The starting design is an antibody Fv modelled against an ArsR family transcriptional regulator from Burkholderiales. None of these binders has been made or tested; every structure and binding effect is a prediction.

Target: MDKVFEALASTPRRKILAYLSETELSAGDIATRFDMTKPSLSKHLKILETAGLVKAEKRGQFVFYSLQRDSLANTLTSFVQQVCPVSTKLRKESKAIASKRS

Starting design: VH: EVQLVESGGGLVKPGGSLRLSCAASGFTLGNYYMHWVRQTPEKRLEWVATISITGKKTYFPDSVKGRFTISRDNAKNSLYLQMNSLRAEDTAVYYCAREGYNPDYGEWADMGVWGQGTTVTVSS VL: DIVMTQTPLSLSVTPGQPASISCKSSQRLVDSDGFTYLNWYLQKPGQSPQLLIYYVSNRFSGVPDRFSGSGSGTDFTLKISRVEAEDVGVYYCMQHRVHPITFGGGTKVEIK

The two are predicted to dock like this:
Amino acid sequence: MDKVFEALASTPRRKILAYLSETELSAGDIATRFDMTKPSLSKHLKILETAGLVKAEKRGQFVFYSLQRDSLANTLTSFVQQVCPVSTKLRKESKAIASKRS
Amino acid sequence: EVQLVESGGGLVKPGGSLRLSCAASGFTLGNYYMHWVRQTPEKRLEWVATISITGKKTYFPDSVKGRFTISRDNAKNSLYLQMNSLRAEDTAVYYCAREGYNPDYGEWADMGVWGQGTTVTVSS
Amino acid sequence: DIVMTQTPLSLSVTPGQPASISCKSSQRLVDSDGFTYLNWYLQKPGQSPQLLIYYVSNRFSGVPDRFSGSGSGTDFTLKISRVEAEDVGVYYCMQHRVHPITFGGGTKVEIK
Repeated sequence: MDKVFEALASTPRRKILAYLSETELSAGDIATRFDMTKPSLSKHLKILETAGLVKAEKRGQFVFYSLQRDSLANTLTSFVQQVCPVSTKLRKESKAIASKRS
Repeated sequence: EVQLVESGGGLVKPGGSLRLSCAASGFTLGNYYMHWVRQTPEKRLEWVATISITGKKTYFPDSVKGRFTISRDNAKNSLYLQMNSLRAEDTAVYYCAREGYNPDYGEWADMGVWGQGTTVTVSS
Repeated sequence: DIVMTQTPLSLSVTPGQPASISCKSSQRLVDSDGFTYLNWYLQKPGQSPQLLIYYVSNRFSGVPDRFSGSGSGTDFTLKISRVEAEDVGVYYCMQHRVHPITFGGGTKVEIK
């Protein structure tokens, strides 16, 4: 649980979680959206994965990240996102991507 | 295979200008932060420019700020360094560099891929 | 600017013997995120720099396990447990915590 709170105490990591809210994304997709170096993104994704908030799946030469949905940590994350309006745009973008894929 | 090849180096007089190119192959250059790093004749390494994925952020040390410009052309998969008002201390081998991927751990490192370099000499 | 100071400037090593290179920064390289932004590079004769170690101690892909990095705060060390002929070249530390990104002055490693 301490790792979950540490992971959520970071604005970049909360933005990443919001952007993943409705669809999985590759590390490249996330890096491009936030104009972030790959090393910096890798560190954030490792912190999120270690906290049990995201999972990684290798598909060929790409790694895709998605939310870990079935945990108390994910319930807490959803609450934080609802009370933080900075995430609203990113959640809408995630939903638009998901709708295009379905 | 991932490869970076610099070109455009040469001899130029102080106060002159030169444009360096870095051609990327095996990856899409526009998906990466890219850097220019130079190596002086004394073998010191100096960072000289960075461009972000979107190109909205560019960074330079004070030694070249205002004189050098970094850009890229995604259609040509190429990175550029425009060098103006050149000085003798700009004499160096210029490398372009990309973020590097470590597949053993699924991790990224800064400046993990380097080109072969192109030599710039600024002399009277 | 963060000044990176490497010692020694050059090092002559008997093949198979250990080597140790020090890098000291003028400011701490750990950021508020808990990560320490220090890399090590090797430039072999006639070649471009190549990445050996990132974030203090992580070996890059293809780097032999005889290379190890350690340190914290402002003091960092690269160790080669058994120097081989292919390890000859100039070693550089680099910080990328803050701009400007800065390199150490280099340590030349030779076989005697």

Numbering runs sequentially along each chain, without an antibody scheme. Binder residues are marked VH or VL, and unmarked residues belong to the target.

The heavy chain surrounds a target loop, with VH Ser52, VH Ile53 and VH Thr54 hydrogen bonding to Asp35. On the following helix, VH Glu99 forms a salt bridge with Lys38, VH Trp108 rests against Lys38, Pro39 and Ser42, and the light chain gathers around Lys43.

Problem 1. VH Tyr32 lies against Lys38, and VH Thr54 hydrogen bonds to Asp35. Would skipping VH Y32Q with VH T54V mean missing a better binder?

Solution. No, predicted binding declines, and the starting design remains the working design. No reliable pose emerges to explain why, though losing the aromatic ring or the threonine hydroxyl could matter.

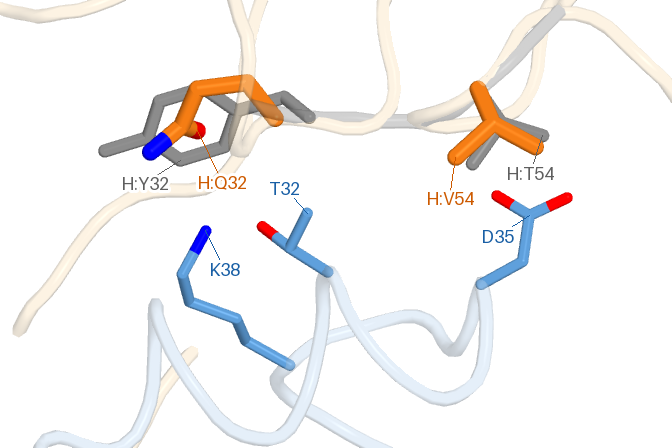
VH T54V and VH Y32Q near Thr32, Asp35 and Lys38, with old side chains gray, new ones orange and target residues blue. Throughout, dashed lines are the polar contacts of just the one model drawn; the text goes by what most predictions agree on, which may be fewer bonds.

Problem 2. VL Asp33 forms a salt bridge with Lys43. Does the VL D33E mutant hold the target more tightly?

Solution. Yes, far more tightly in the prediction, and it becomes the working design. The glutamate pairs with both Arg13 and Lys43 and leans on Ile47, probably thanks to its extra methylene. Elsewhere, VL Asp31 gains a salt bridge to Lys43, while VH Tyr101 and VH Pro103 gain hydrogen bonds to Gln61 and Lys58, respectively.

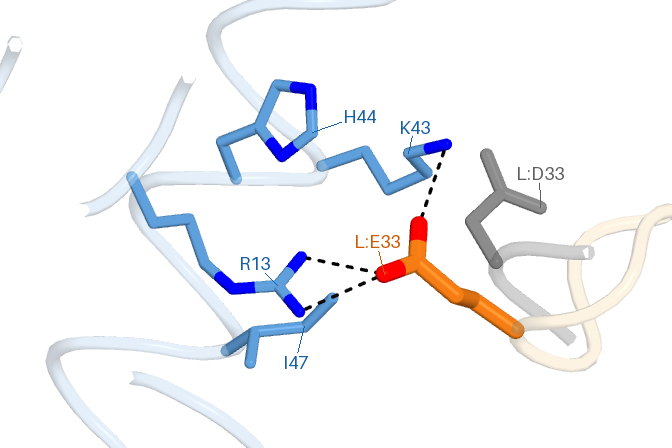
VL D33E with Arg13, Lys43, His44 and Ile47.

Problem 3. VH Tyr33 covers Asp35, Met36 and Thr37 and bonds to the Asp35 backbone; VL Val56 has no lasting contact. Would one anticipate weaker binding from VH Y33H with VL V56E?

Solution. No, better binding is predicted, and both substitutions carry forward. Histidine touches only Met36 and Thr37, and the glutamate has no steady partner, so the contacts leave the gain unexplained.

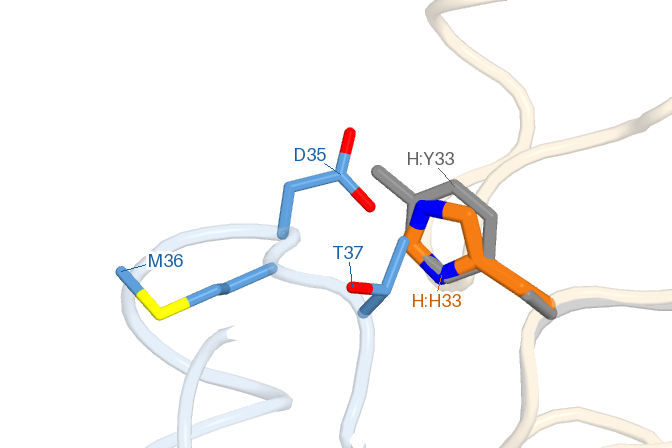
VH Y33H beside Asp35, Met36 and Thr37.

Problem 4. VH Thr58 makes no stable target contact. If we swap in VH T58I, does the binder hold on differently?

Solution. Not really; computed binding is similar, and the working design stands. Isoleucine does not engage the target either.

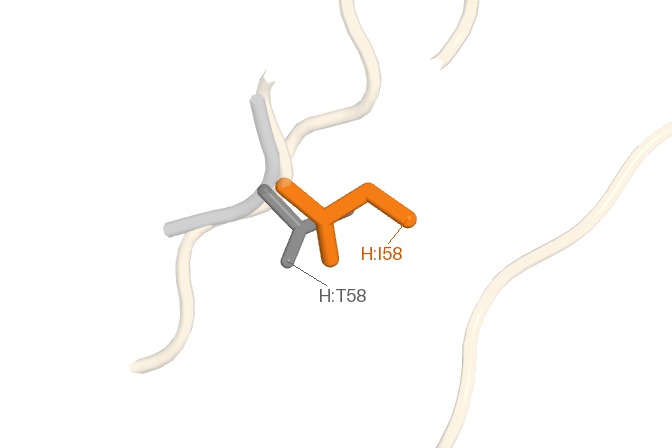
VH T58I, with no target residue nearby.

Problem 5. The VH Asn31 backbone bonds to Lys38, VH His33 touches Met36 and Thr37, VH Tyr105 lacks a steady partner, and VH Asp110 grazes Pro39. Do VH N31D, H33W, Y105N and D110E together improve, impair or maintain binding?

Solution. They improve predicted binding, and all four join the working design. Tryptophan spans Asp35 through Thr37 and bonds to the Met36 backbone, and VH Glu110 settles against Pro39, although VH Lys57 stops resting on Asp35. Contacts at the other two positions are unchanged. Fuller packing may help, but no single substitution can be credited.

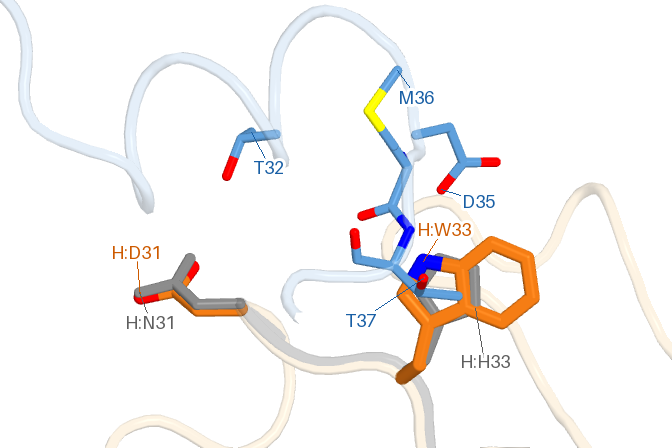
VH H33W and VH N31D with Thr32, Asp35, Met36 and Thr37.

Problem 6. VH Trp33 covers Asp35 through Thr37, and VH Thr54 bonds to Asp35. Would omitting VH W33H with VH T54N cost us a better binder?

Solution. No, modelled binding is about the same, and neither is kept. Histidine covers less, but asparagine preserves the hydrogen bonds and VH Lys57 gains a salt bridge to Asp35, perhaps compensating.

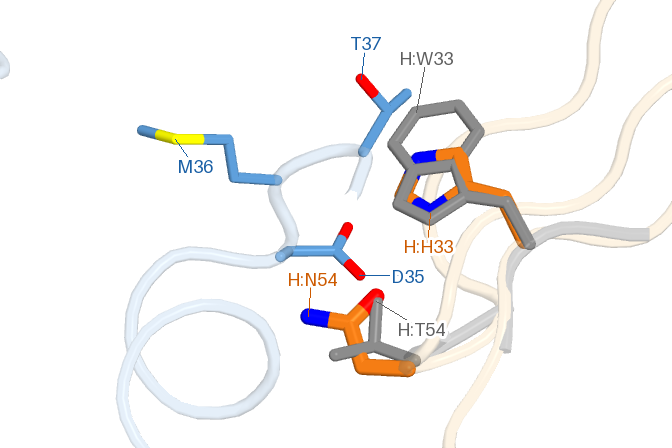
VH W33H and VH T54N beside Asp35, Met36 and Thr37.

Problem 7. VH Asp31 bonds to Lys38 and VH Ser52 to Asp35; VH Tyr101 meets Gln61 and Phe62; VL Phe35 covers Lys43, Lys46 and Ile47. Does combining VH D31K, S52Y and Y101E with VL F35V tighten the grip?

Solution. No, the predicted grip loosens greatly, and the mutant is dropped. Without a dependable pose, crowding near Asp35 and lost aromatic packing are only guesses.

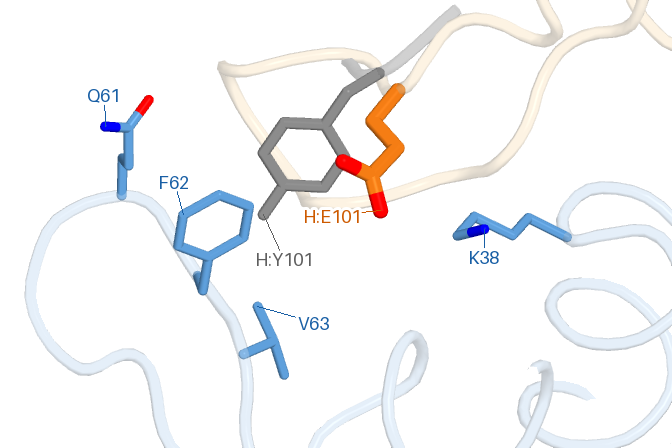
VH Y101E laid onto the earlier design's pose, with Lys38, Gln61, Phe62 and Val63.

Problem 8. VH Glu99 engages the charge and backbone of Lys38 and touches Pro39; VL Tyr55 rests on Pro39 and bonds to its backbone. Should we expect VH E99D with VL Y55M to bind less well?

Solution. Yes, much weaker binding is expected, so neither stays. The pose changes, aspartate retains only the salt bridge, and methionine merely brushes Lys38. Charge alone seems insufficient here, though the two effects cannot be separated.

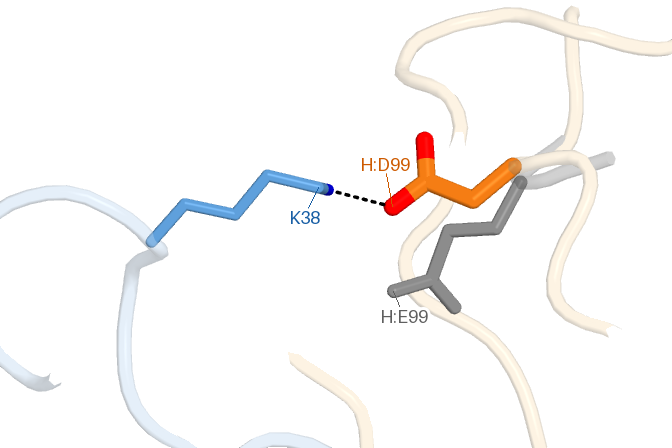
VH E99D near Lys38, with the old binder laid onto the new pose.

Problem 9. VH Trp33 lies across Asp35 through Thr37 and bonds to the Met36 backbone. Does swapping in VH W33L change the hold?

Solution. Yes, the modelled hold weakens, so tryptophan stays. Leucine reaches only Thr37, although VH Lys57 regains its packing against Asp35. This loop probably prefers a flat ring to a branched aliphatic group.

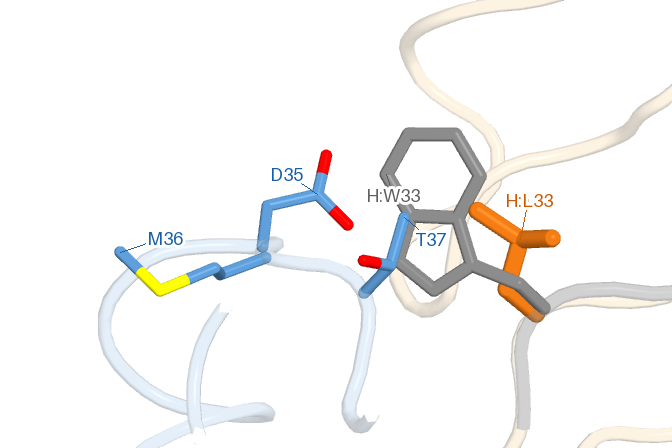
VH W33L with Asp35, Met36 and Thr37.

Problem 10. The VH Pro103 backbone bonds to Lys58, while VL Glu33 meets Arg13, Lys43 and Ile47. Does VH P103I with VL E33D improve, impair or maintain binding?

Solution. It severely impairs predicted binding and is discarded. Aspartate keeps only Lys43, isoleucine scarcely reaches Lys58, and VH Tyr101 loses Gln61 and Phe62. Shortening the acid reverses the gain in Problem 2 and likely contributes, though removing proline may also loosen its loop.

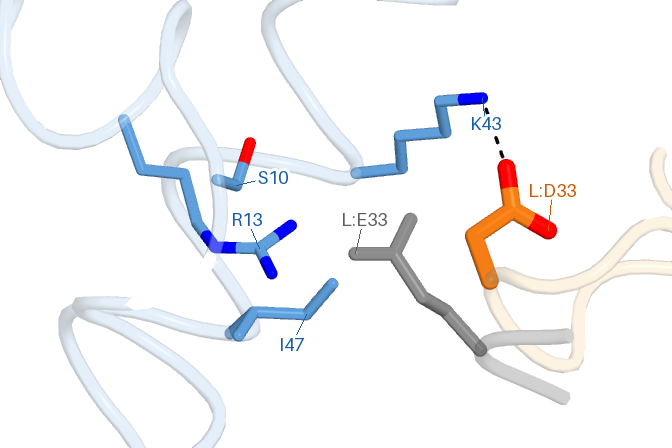
VL E33D with Ser10, Arg13, Lys43 and Ile47.

Problem 11. VH Ile53 sits against Ala31 and Thr32, VH Glu107 pairs with Lys46, VH Ala109 skims Pro39, and VL Phe35 covers Lys43, Lys46 and Ile47. Would passing over VH I53V, E107R and A109V with VL F35Q forfeit a better binder?

Solution. No, computed binding falls sharply, and none is kept. VH Val53 retains just its backbone bond to Asp35, arginine finds no partner, VH Val109 still skims Pro39, and glutamine hardly meets Lys43. Lost packing and a positive charge near Lys46 are plausible causes.

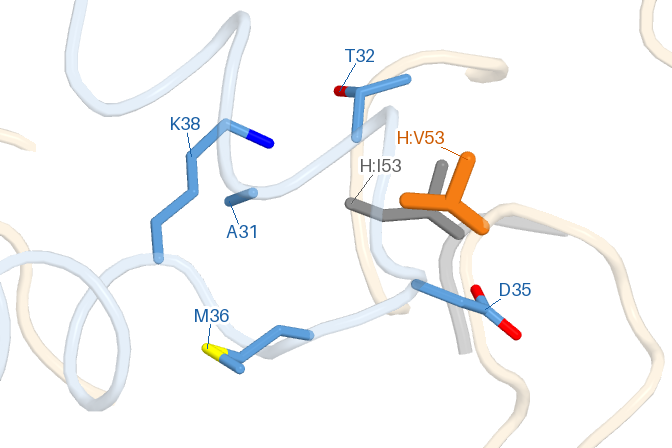
VH I53V near Ala31, Thr32 and Asp35.

Problem 12. The VH Asp31 backbone bonds to Lys38, and VL Tyr37 hydrogen bonds to Lys43. Does VH D31N with VL Y37N hold on more tightly?

Solution. Seemingly not; the predicted grip loosens, and the working design stands. VH Asn31 keeps the backbone bond, but VL Asn37 loses contact, and VL Glu33 trades its Lys43 salt bridge for contact with His44. Disruption around Lys43 is the likelier explanation.

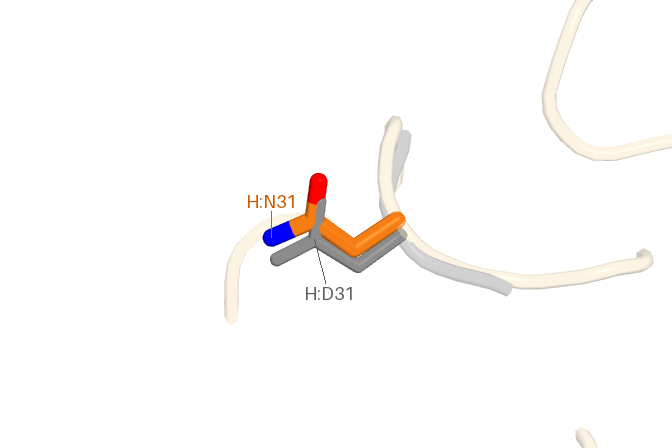
VH D31N, with no target residue close enough to draw.

Problem 13. VH Ile53 nestles against Ala31 and Thr32. Would one anticipate weaker binding from VH I53L?

Solution. Yes, weaker binding is predicted, so isoleucine remains. Leucine keeps the backbone bond to Asp35 but shifts its packing to Thr32 and Asp35, leaving Ala31. The two are isomers, so the branch position apparently matters against this helix.

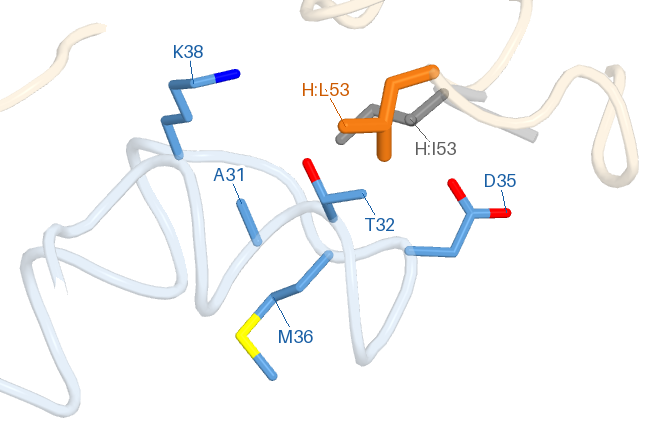
VH I53L near Ala31, Thr32 and Asp35.

Problem 14. VL Glu33 bridges Arg13 and Lys43, and VL Asn58 grazes Lys46. If we swap in VL E33A and VL N58L, does the hold differ?

Solution. Yes, the modelled hold slackens, and both are dropped. Alanine only brushes Ile47, leucine makes no lasting contact, and VH Glu107 loses Lys46. The missing salt bridges probably account for the decline.

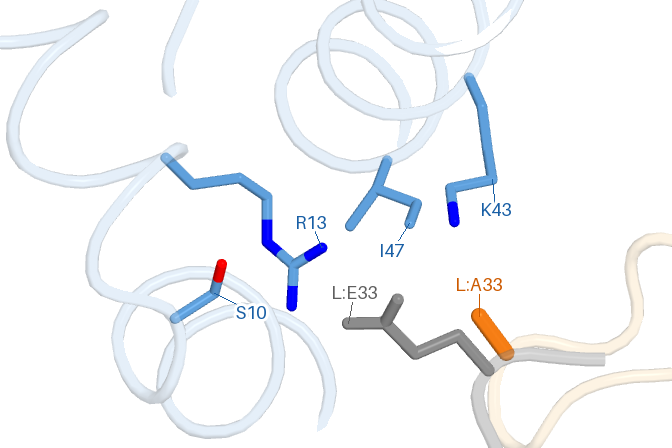
VL E33A with Ser10, Arg13, Lys43 and Ile47.

Problem 15. VH Tyr101 meets Gln61 and Phe62; VH Gly106 skims Ser42, Val63 and Tyr65; VH Glu110 and VL Tyr55 rest on Pro39. Do VH Y101D, G106V and E110I with VL Y55H improve, impair or maintain binding?

Solution. They greatly impair predicted binding, and none carries forward. Valine gains a backbone bond to Ser42 and packing against Val63, but aspartate disengages, and isoleucine and histidine scarcely reach Pro39. Lys38 loses its bond to VH Asp31 and its salt bridge to VH Glu99, suggesting damage to the centre of the interface.

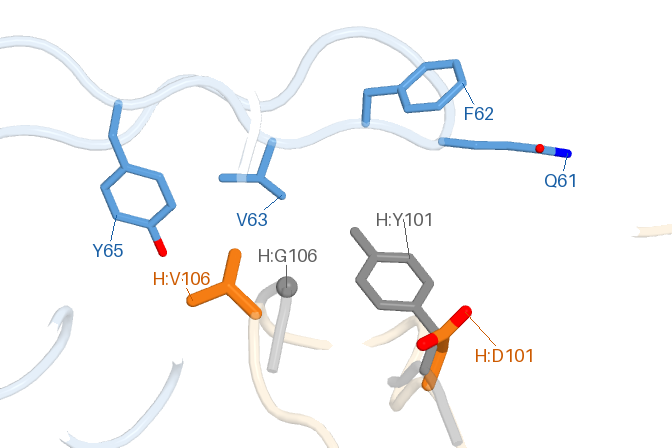
VH G106V and VH Y101D with Gln61, Phe62, Val63 and Tyr65.

Problem 16. VH Tyr101 bonds to the Gln61 backbone and lies against Gln61 and Phe62. Would leaving out VH Y101F mean missing a better binder?

Solution. No, predicted binding is about the same, and tyrosine stays. Phenylalanine only grazes Gln61 and Val63, so the hydroxyl and close packing appear to contribute little.

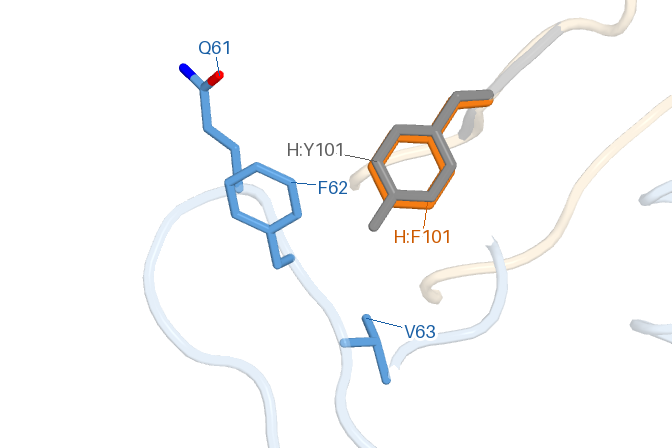
VH Y101F beside Gln61, Phe62 and Val63.

Problem 17. VL Ser32 has no persistent target contact. Does VL S32E tighten the grip?

Solution. Seemingly not; the computed grip stays similar, and serine remains. Glutamate also finds no partner, suggesting that extra negative charge needs proper placement to help.

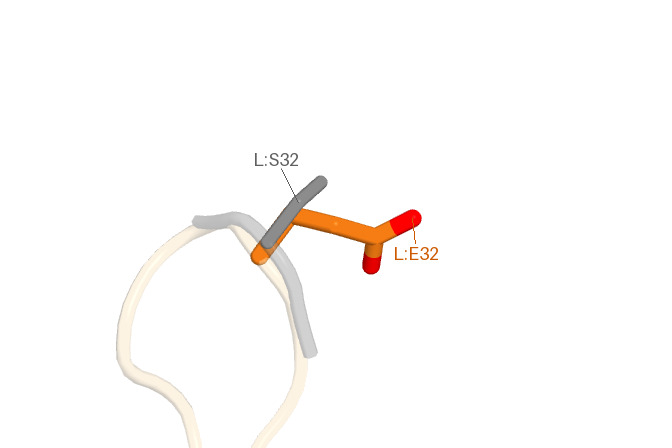
VL S32E, with no target residue nearby.

The best design overall is the mutant from Problem 5, carrying VH N31D, Y33W, Y105N and D110E with VL D33E and V56E. It has a confidently modelled interface and is predicted to bind far better than the start.

Final design: VH: EVQLVESGGGLVKPGGSLRLSCAASGFTLGDYWMHWVRQTPEKRLEWVATISITGKKTYFPDSVKGRFTISRDNAKNSLYLQMNSLRAEDTAVYYCAREGYNPDNGEWAEMGVWGQGTTVTVSS VL: DIVMTQTPLSLSVTPGQPASISCKSSQRLVDSEGFTYLNWYLQKPGQSPQLLIYYESNRFSGVPDRFSGSGSGTDFTLKISRVEAEDVGVYYCMQHRVHPITFGGGTKVEIK

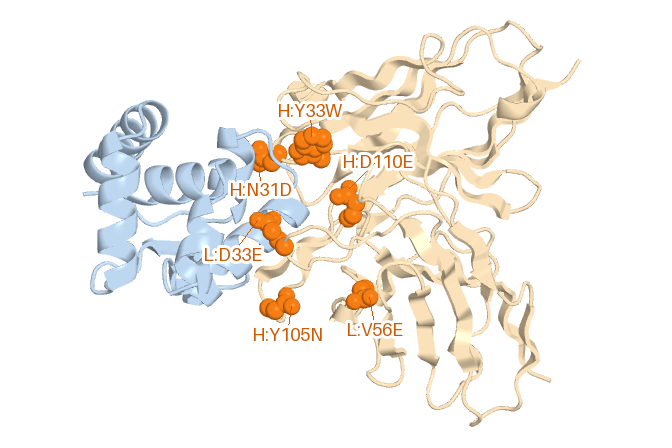
The final complex, with the target pale blue, the binder pale orange and side chains changed from the start as orange spheres.

The predictions most clearly favor glutamate at VL 33, long enough to reach both Arg13 and Lys43. Around it, they favor retaining VL Asp31 and VL Tyr37 as polar partners for Lys43, VL Phe35 for aromatic packing, and VH Glu107 opposite Lys46. At Lys38 and Pro39, they favor the long acids VH Glu99 and VH Glu110 and the rings of VH Tyr32 and VL Tyr55. Evidence for these supporting positions comes only from contacts or combined substitutions.

Near Asp35, the predictions favor tryptophan or histidine at VH 33, isoleucine at VH 53, and small hydrogen bonding side chains at VH 52 and VH 54. They disfavor shortening the contacting acids, placing positive charge opposite the target's lysines, altering the branching at VH 53, and replacing interface aromatics with smaller, nonaromatic side chains.